# Helices Against an Acidic, Greasy Groove: A Binder for a Plasmid Stabilization Protein

The target was a plasmid stabilization protein from an unclassified Algoriphagus. The binder was an 84-residue minibinder. Every structure and outcome below was computed by a model, not measured, so whether any of these designs really binds is unknown.

Target: MKVIWSKKAISDYHSIIDYLIMNWSESSAEKFIDQVLVKIHLIKTHPEAFEKTNFKKVSKMVITKQITLFFRVSKSRVYLFRFWNNYQNPEKLSL

Starting design: DDDDDDDDDFDSDSERDLYNMIKERFTRIARIYLRRRGGDKGRVRRRLKIQMRAISVIPENMSPEMKRALREFQDELLEEVDRN

Modelled complex:
Amino acid sequence: MKVIWSKKAISDYHSIIDYLIMNWSESSAEKFIDQVLVKIHLIKTHPEAFEKTNFKKVSKMVITKQITLFFRVSKSRVYLFRFWNNYQNPEKLSL
Amino acid sequence: DDDDDDDDDFDSDSERDLYNMIKERFTRIARIYLRRRGGDKGRVRRRLKIQMRAISVIPENMSPEMKRALREFQDELLEEVDRN
């Protein structure tokens, strides 16, 4: 199953890592990277197991307490839309 | 209206576009680290390596040739940091 990253998802991902490096620790950033790898693997192996959202055909999965991944599975592909900081204003979320 | 990619940035046809996006982002991150106070080449190098590891999660959209080109770019960027 192929995983496709949107430009926004790539931007979110690297911004979160930069934030963790600068404001917490390099170890925290490495743990986040590991969590993303694990969670993407879970999506690939169990694509229908995850909570749906109010957005059309979009599912979500918690990566950390602070970060939620929004994604869709279609035709044996996983489309990653956003890595969202849960403490942000939810009205700013666009998918 | 069942348009899957109406305002998506998914360009599954262009491996080159993904490669260029990653290079641009990586260069920008390196510049941010170099500009922030500290000036410590060792710290900058370590932070870049973490971001480089993070990129390895993404390259399922890339051929082996393009992945190798990205690694070569990363090595060149690290050498540039070491010189400055």
């Amino acid at each position: 199953m192929k995983v496709i990253w949107s430009k926004k998802a790539i931007s979110d991902y690297h911004s979160i890592i930069d934030y963790l490096i600068m404001n917490w620790s390099e170890s925290s950033a490495e743990k986040f990277i590991d969590q993303v790898l694990v969670k993407i693997h879970l999506i690939k192996t169990h694509p229908e197991a995850f909570e749906k959202t109010n957005f059309k055909k979009v599912s979500k999965m918690v990566i950390t307490k602070q970060i939620t991944l929004f994604f869709r599975v279609s035709k044996s592909r996983v489309y990653l839309f956003r890595f969202w900081n849960n403490y942000q204003n939810p009205e700013k979320l666009s998918l | 209206d069942d348009d899957d990619d109406d305002d998506d940035d998914f360009d599954s046809d262009s491996e080159r576009d993904l490669y260029n996006m990653i290079k641009e982002r990586f260069t920008r991150i390196a510049r941010i680290y170099l500009r922030r106070r500290g000036g410590d080449k060792g710290r900058v190098r370590r932070r870049l390596k973490i971001q480089m590891r993070a990129i390895s999660v993404i390259p399922e959209n890339m051929s082996p040739e393009m992945k190798r080109a990205l690694r070569e770019f990363q090595d060149e960027l690290l050498e540039e940091v070491d010189r400055n």

The starting design laid its first two helices and the loop after them against the target's helical residues I10 to L37 and its strand residues V3 and W5. On binder helix 1, F10 reached I4, W5, S6, Y79 and F81, M21 met K7 and I10, R25 lay on H14, and Y33 hydrogen-bonded to D18. On helix 2, R46 and R47 both paired with the acid E26, I50 and Q51 covered I21, and A54 nestled against Y13 and I33. V57 and the loop residue I58 closed over W5 and Y13. This design was the first baseline; a mutant replaced it only when predicted to bind better.

## D2Q + Y33I

The D2Q + Y33I mutant was predicted to bind the target about as well as the baseline, which was kept. D2, at the start of helix 1, had only grazed the target's K56, and Q2 held nothing steadily. Y33, near the end of that helix, lost its hydrogen bond to D18 when it became isoleucine, which has no polar group to offer. The binder's D11 gained a salt bridge with K7, which may have compensated.

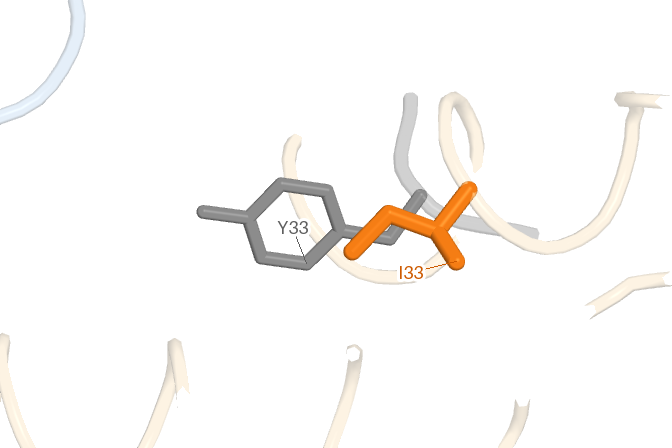
Y33I, with the old side chain gray and the new one orange, the old binder laid onto the new pose; no target residue, which would be blue, lies close enough to be drawn. Each close-up shows one of several predicted models, with close polar atoms joined by dashes; the text counts only contacts that most of the models share.

## Y33H

The model predicted that Y33H would leave the interface with the target intact, and the baseline stood. This mutation tested position 33 alone. H33 also lost the hydrogen bond to D18 and found no steady partner, while the binder's D4 gained a salt bridge with K75. In this pose, the bond from Y33 appeared to be dispensable.

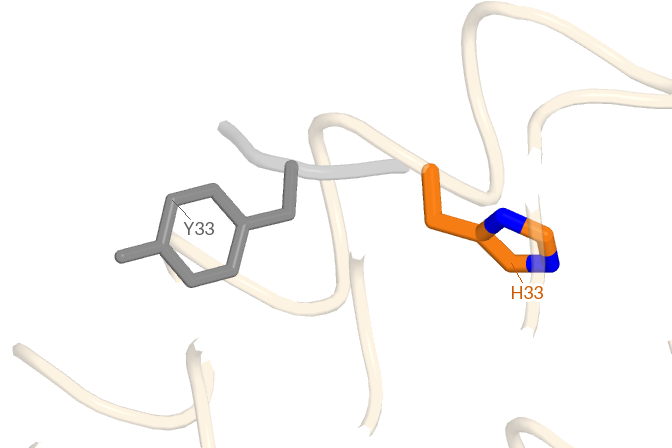
Y33H, the old binder laid onto the new pose, with no target residue close enough to be drawn.

## R46L + I58V

With R46L + I58V, the complex was predicted to stay about as strong as before, so neither mutation was carried forward. On helix 2, L46 still lay against E26 but could no longer form a salt bridge with it. In the loop, the shorter V58 kept W5 and lost I10 and Y13. R47 still offered E26 a positive charge, which may be why the loss cost little.

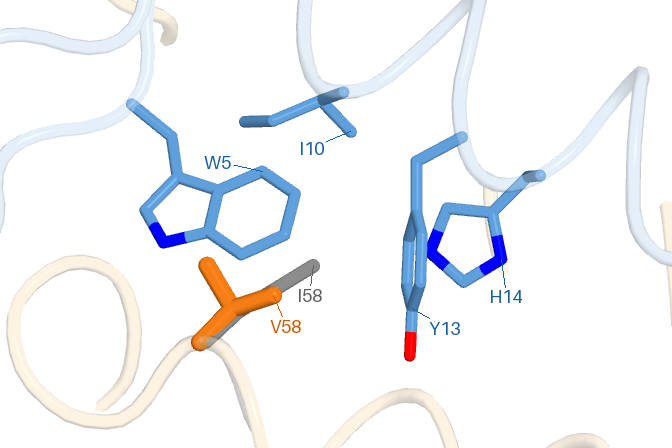
I58V beside target residues W5, I10, Y13 and H14.

## D9G + N61S

The D9G + N61S mutant was predicted to bind about as well as the baseline, which remained in place. D9, in the acidic stretch opening helix 1, touched nothing before or after. N61, in the loop, had only brushed K2, V3, I4 and W5, and S61 brushed V3 alone. With so little contact at either site, little was likely to change.

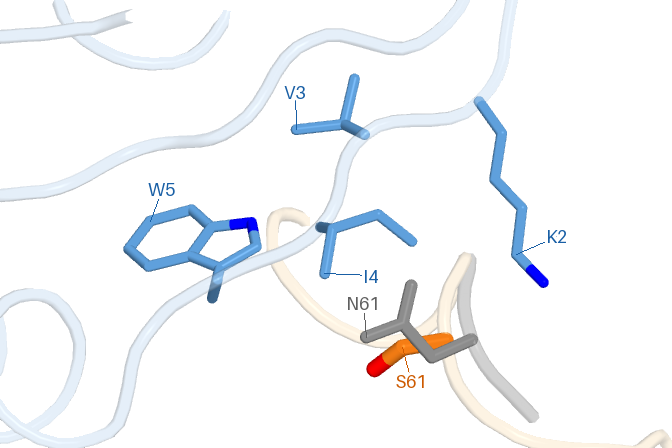
N61S near target residues K2, V3, I4 and W5.

## D8A + M21Q

The model predicted that D8A + M21Q would leave the interface about as strong as it was, and the baseline was unchanged. D8 had no steady partner, and nor did A8. M21, midway along helix 1, gave up its packing on K7 and I10 when it became the polar Q21. Elsewhere, R46 exchanged its salt bridge with E26 for one with E30. The contact from M21 was probably peripheral.

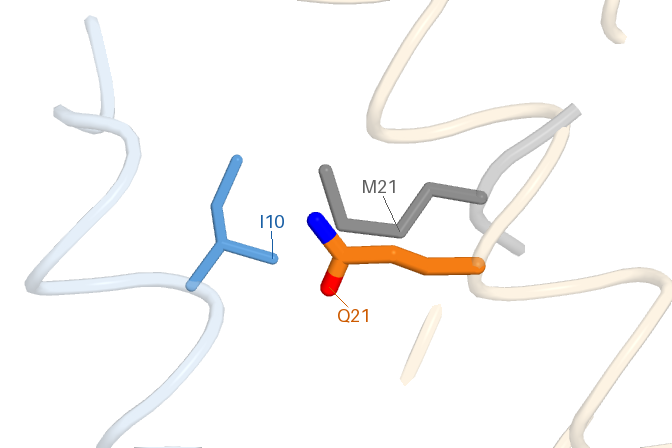
M21Q, the old binder laid onto the new pose, with target residue I10.

## A54H + N61L

With A54H + N61L, the complex was predicted to weaken greatly, and both mutations were dropped. A54, on helix 2, had hydrogen-bonded to Y13 through its backbone and packed on Y13 and I33. For this mutant the model settled on no trustworthy placement, so its new contacts cannot be read. Histidine is much larger than alanine and may not have fitted there, but N61L changed at the same time and cannot be cleared.

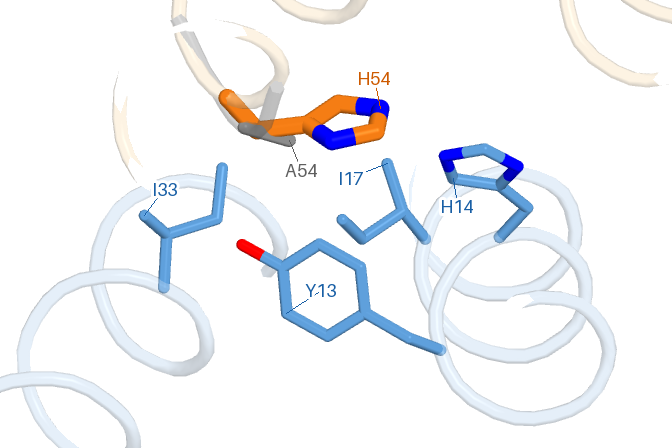
A54H beside target residues Y13, H14, I17 and I33.

## F10V

The F10V mutant was predicted to bind about as well as the baseline, which was retained. F10, on helix 1, had packed on I4, W5, S6, Y79 and F81; the smaller, non-aromatic V10 held none of them steadily, and the binder shifted its pose. Despite its many neighbors, this phenylalanine seemed to add little to the prediction. The contacts do not explain why.

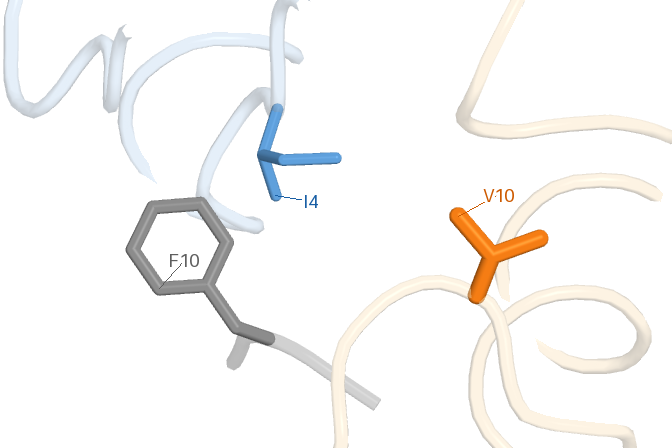
F10V, the old binder laid onto the new pose, with target residue I4.

## R25H + E60A

The model predicted that R25H + E60A would leave the interface about as strong as before, and the baseline stayed. On helix 1, H25 still packed on H14 and added a hydrogen bond to it. In the loop, E60 lost its salt bridge with K44, and A60 only skimmed V3 and W5. The new hydrogen bond may have offset the lost charge pair.

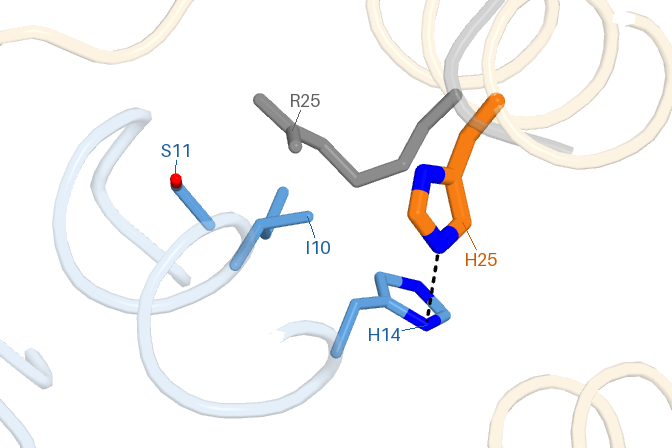
R25H beside target residues I10, S11 and H14.

## R47L

With R47L, the complex was predicted to strengthen, and L47 was carried forward into a new baseline. R47, on helix 2, had packed on I21 and E26 and formed a salt bridge with E26. L47 kept the packing and lost the salt bridge. Leucine probably suited the greasy I21 better than a charged side chain did, while R46 remained to answer E26. The gain came even though I50 lost I21 and I58 lost I10.

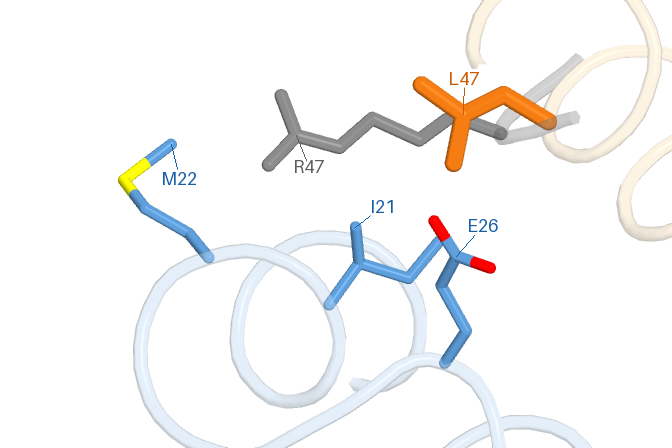
R47L beside target residues I21, M22 and E26.

## R46S + E60L

The R46S + E60L mutant was predicted to bind more strongly than the baseline, and both mutations joined L47 in the next one. On helix 2, S46 replaced the salt bridge to E26 with a hydrogen bond. In the loop, E60 had packed on K2, whereas L60 had no steady contact. The binder also shifted: Y33 now packed on I21, R36 packed on M22, and Q51 hydrogen-bonded to D18. This resettling, rather than either new side chain, may account for the gain; the two mutations were not separated.

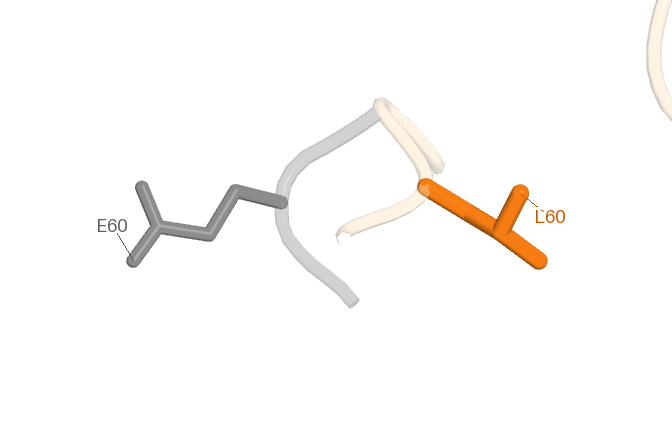
E60L, the old binder laid onto the new pose, with no target residue close enough to be drawn.

## D3E + R25H

The model predicted that D3E + R25H would weaken the interface, and the baseline was kept. Neither D3 nor E3 touched the target. R25 was now packing on H14 and also forming a salt bridge with D18; H25 kept H14 and lost D18. Losing that charge pair is a plausible reason. It would also fit the milder result of R25H in the starting design, where R25 had no such bridge.

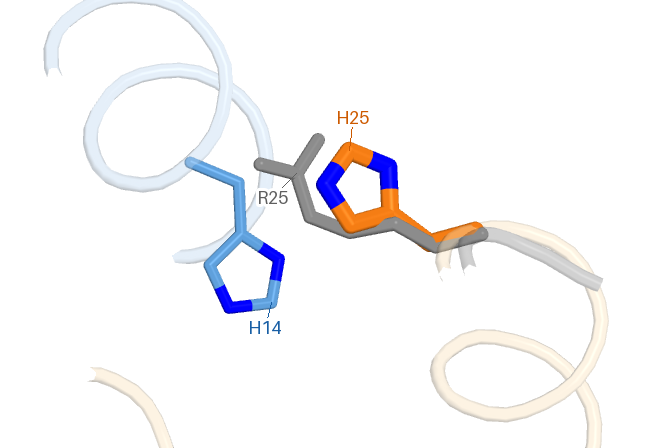
R25H, the old binder laid onto the new pose, with target residue H14.

## R37Y + S46R

With R37Y + S46R, the complex was predicted to strengthen, and both mutations were carried forward. At the end of helix 1, R37 had touched nothing, and Y37 just grazed I21 and M22. On helix 2, S46R restored the original arginine, which packed on E26 and regained its salt bridge there. A positive charge facing an acid is a likely contributor, but the mutations came together and the credit cannot be divided.

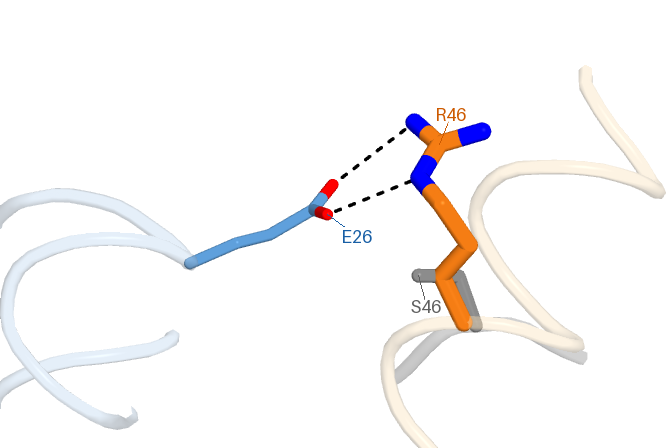
S46R beside target residue E26.

## R25N

The R25N mutant was predicted to bind far less strongly than the baseline, which stood. This mutation was made alone. R25 had packed on H14 and bridged to D18; the shorter, uncharged N25 only skimmed H14 and left D18 without its partner. V57 also lost its packing on W5. The loss of both reach and charge probably explains much of the drop.

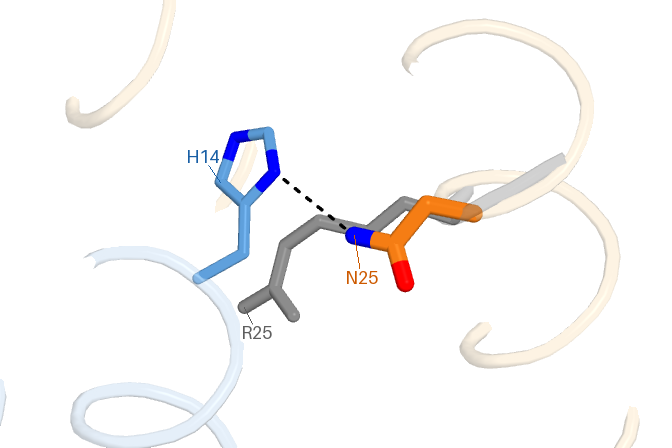
R25N, the old binder laid onto the new pose, with target residue H14.

## R25H + I58V

The model predicted that R25H + I58V would weaken the interface, and neither mutation was kept. H25 packed on H14 and hydrogen-bonded to it, but again lost the salt bridge with D18. V58 held the same neighbors as I58: W5, I10 and Y13. Suspicion therefore falls on the lost charge at 25, although the pair was not split.

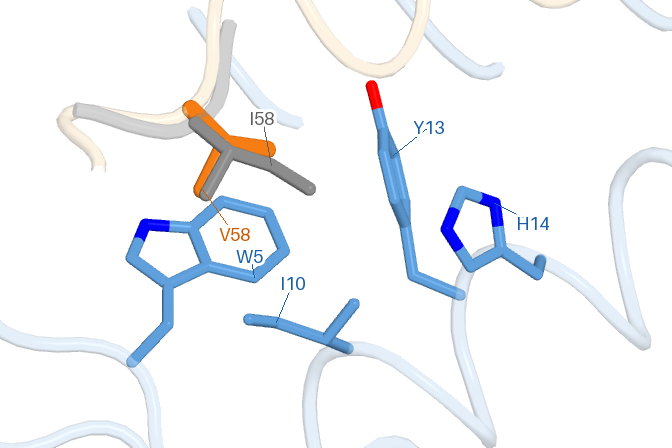
I58V beside target residues W5, I10, Y13 and H14.

## I32M + V57Y

With I32M + V57Y, the complex was predicted to weaken greatly, and the baseline was unchanged. On helix 1, I32 had only grazed M22, while M32 packed on it. At the end of helix 2, V57 had packed on W5 and L37; Y57 kept L37, lost W5 and met I33. The bulkier, more polar tyrosine may have fitted this greasy patch poorly, but I32M cannot be excluded.

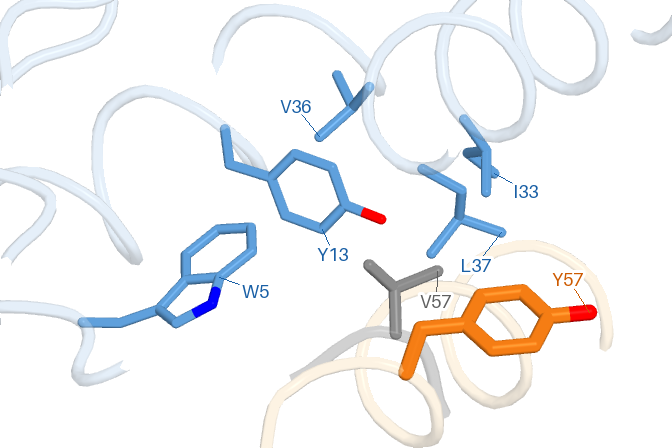
V57Y beside target residues W5, Y13, I33, V36 and L37.

## D17E + E79A

The D17E + E79A mutant was predicted to bind about as well as the baseline, which was retained. D17 on helix 1 and E79 on helix 3 had no steady contact with the target, and their replacements had none either. D17E also preserved the negative charge. Little change is what such positions would suggest.

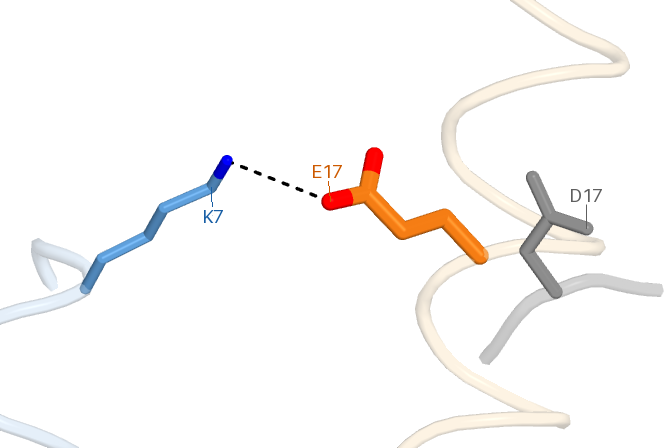
D17E near target residue K7.

## Y33F + R46K

The model predicted that Y33F + R46K would weaken the interface greatly, and the baseline held. Y33 was now packing on I21 and M22; F33, which lacks the hydroxyl, kept only I21. R46 had packed on E26 and bridged to it, whereas K46 held nothing steadily despite its positive charge. The loss of contact with E26 may have mattered most, but the two mutations were not separated.

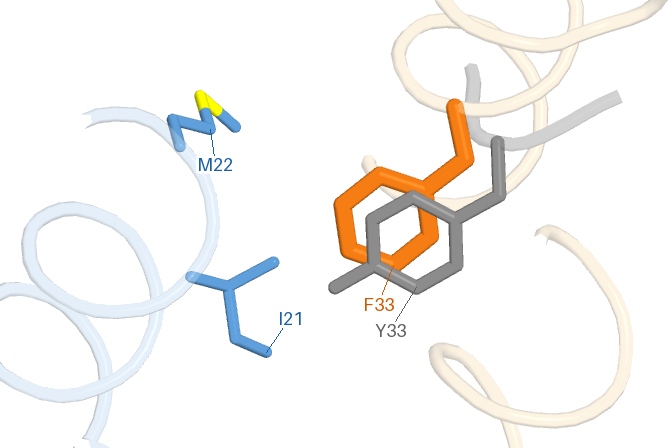
Y33F beside target residues I21 and M22.

## D8G

With D8G, the complex was predicted to stay about as strong as before, and the mutation was not carried forward. Neither D8 nor G8, near the start of helix 1, had a steady target contact, so a small effect was unsurprising.

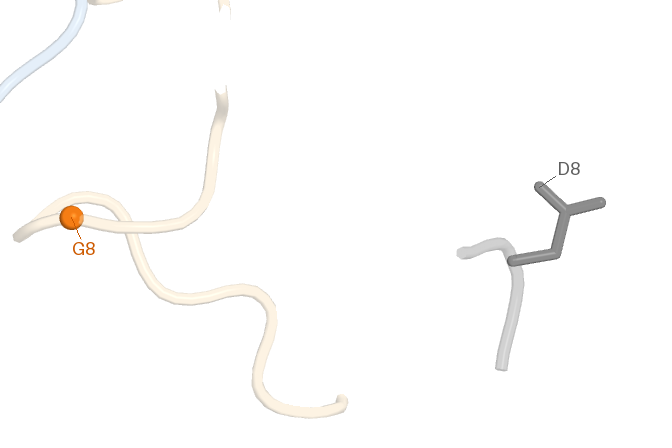
D8G, the old binder laid onto the new pose, with no target residue close enough to be drawn.

## The final design

The best design was the R37Y + S46R mutant. It differed from the start by R37Y + R47L + E60L, with R46 back in its original form, and was predicted to bind far more strongly than the starting design.

Final design: DDDDDDDDDFDSDSERDLYNMIKERFTRIARIYLRRYGGDKGRVRRLLKIQMRAISVIPLNMSPEMKRALREFQDELLEEVDRN

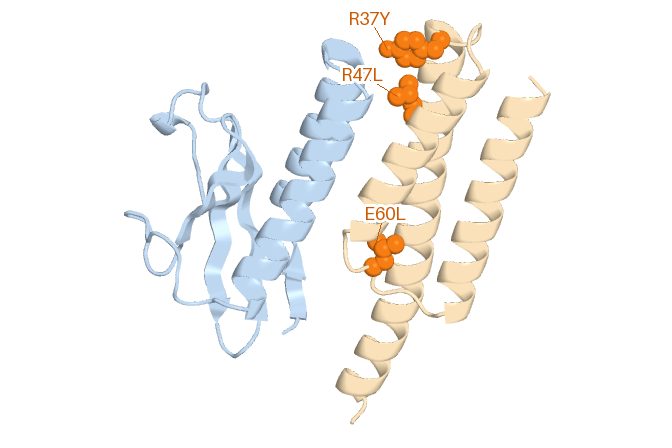
The whole final complex, target pale blue and binder pale orange, with the side chains that differ from the start shown as orange spheres.

## What this target wants from a binder

The predictions favor a binder that answers the target's acids with arginine and its greasy residues with compact, nonpolar side chains. The clearest charged position was 25. Arginine there reached H14 and D18; asparagine alone was predicted to be far worse, and histidine accompanied losses once the D18 bridge had formed. At 46, arginine suited E26. Serine and leucine were tolerated in some combinations, while lysine appeared in a mutant predicted to be much weaker. R43 and R53 also bridged to E26 and D34 in the final design, but neither was tested.

At 47, leucine against I21 was the one gain traced to a single mutation. Positions 54 and 57 seem to want small side chains, alanine near Y13 and I33 and valine near W5 and L37, though the larger replacements were tried only in company. Isoleucine at 58 covered W5, I10 and Y13, and valine may serve. Tyrosine at 33 was replaceable early on but may matter more now that it packs on I21 and M22.

What the predictions advise against is removing the charge at 25, and, with less certainty, adding bulk at 54 or 57. The acidic start of helix 1, along with F10 and M21, tolerated the changes tried in the starting design, so effort is probably better spent on the helix 2 face and R25.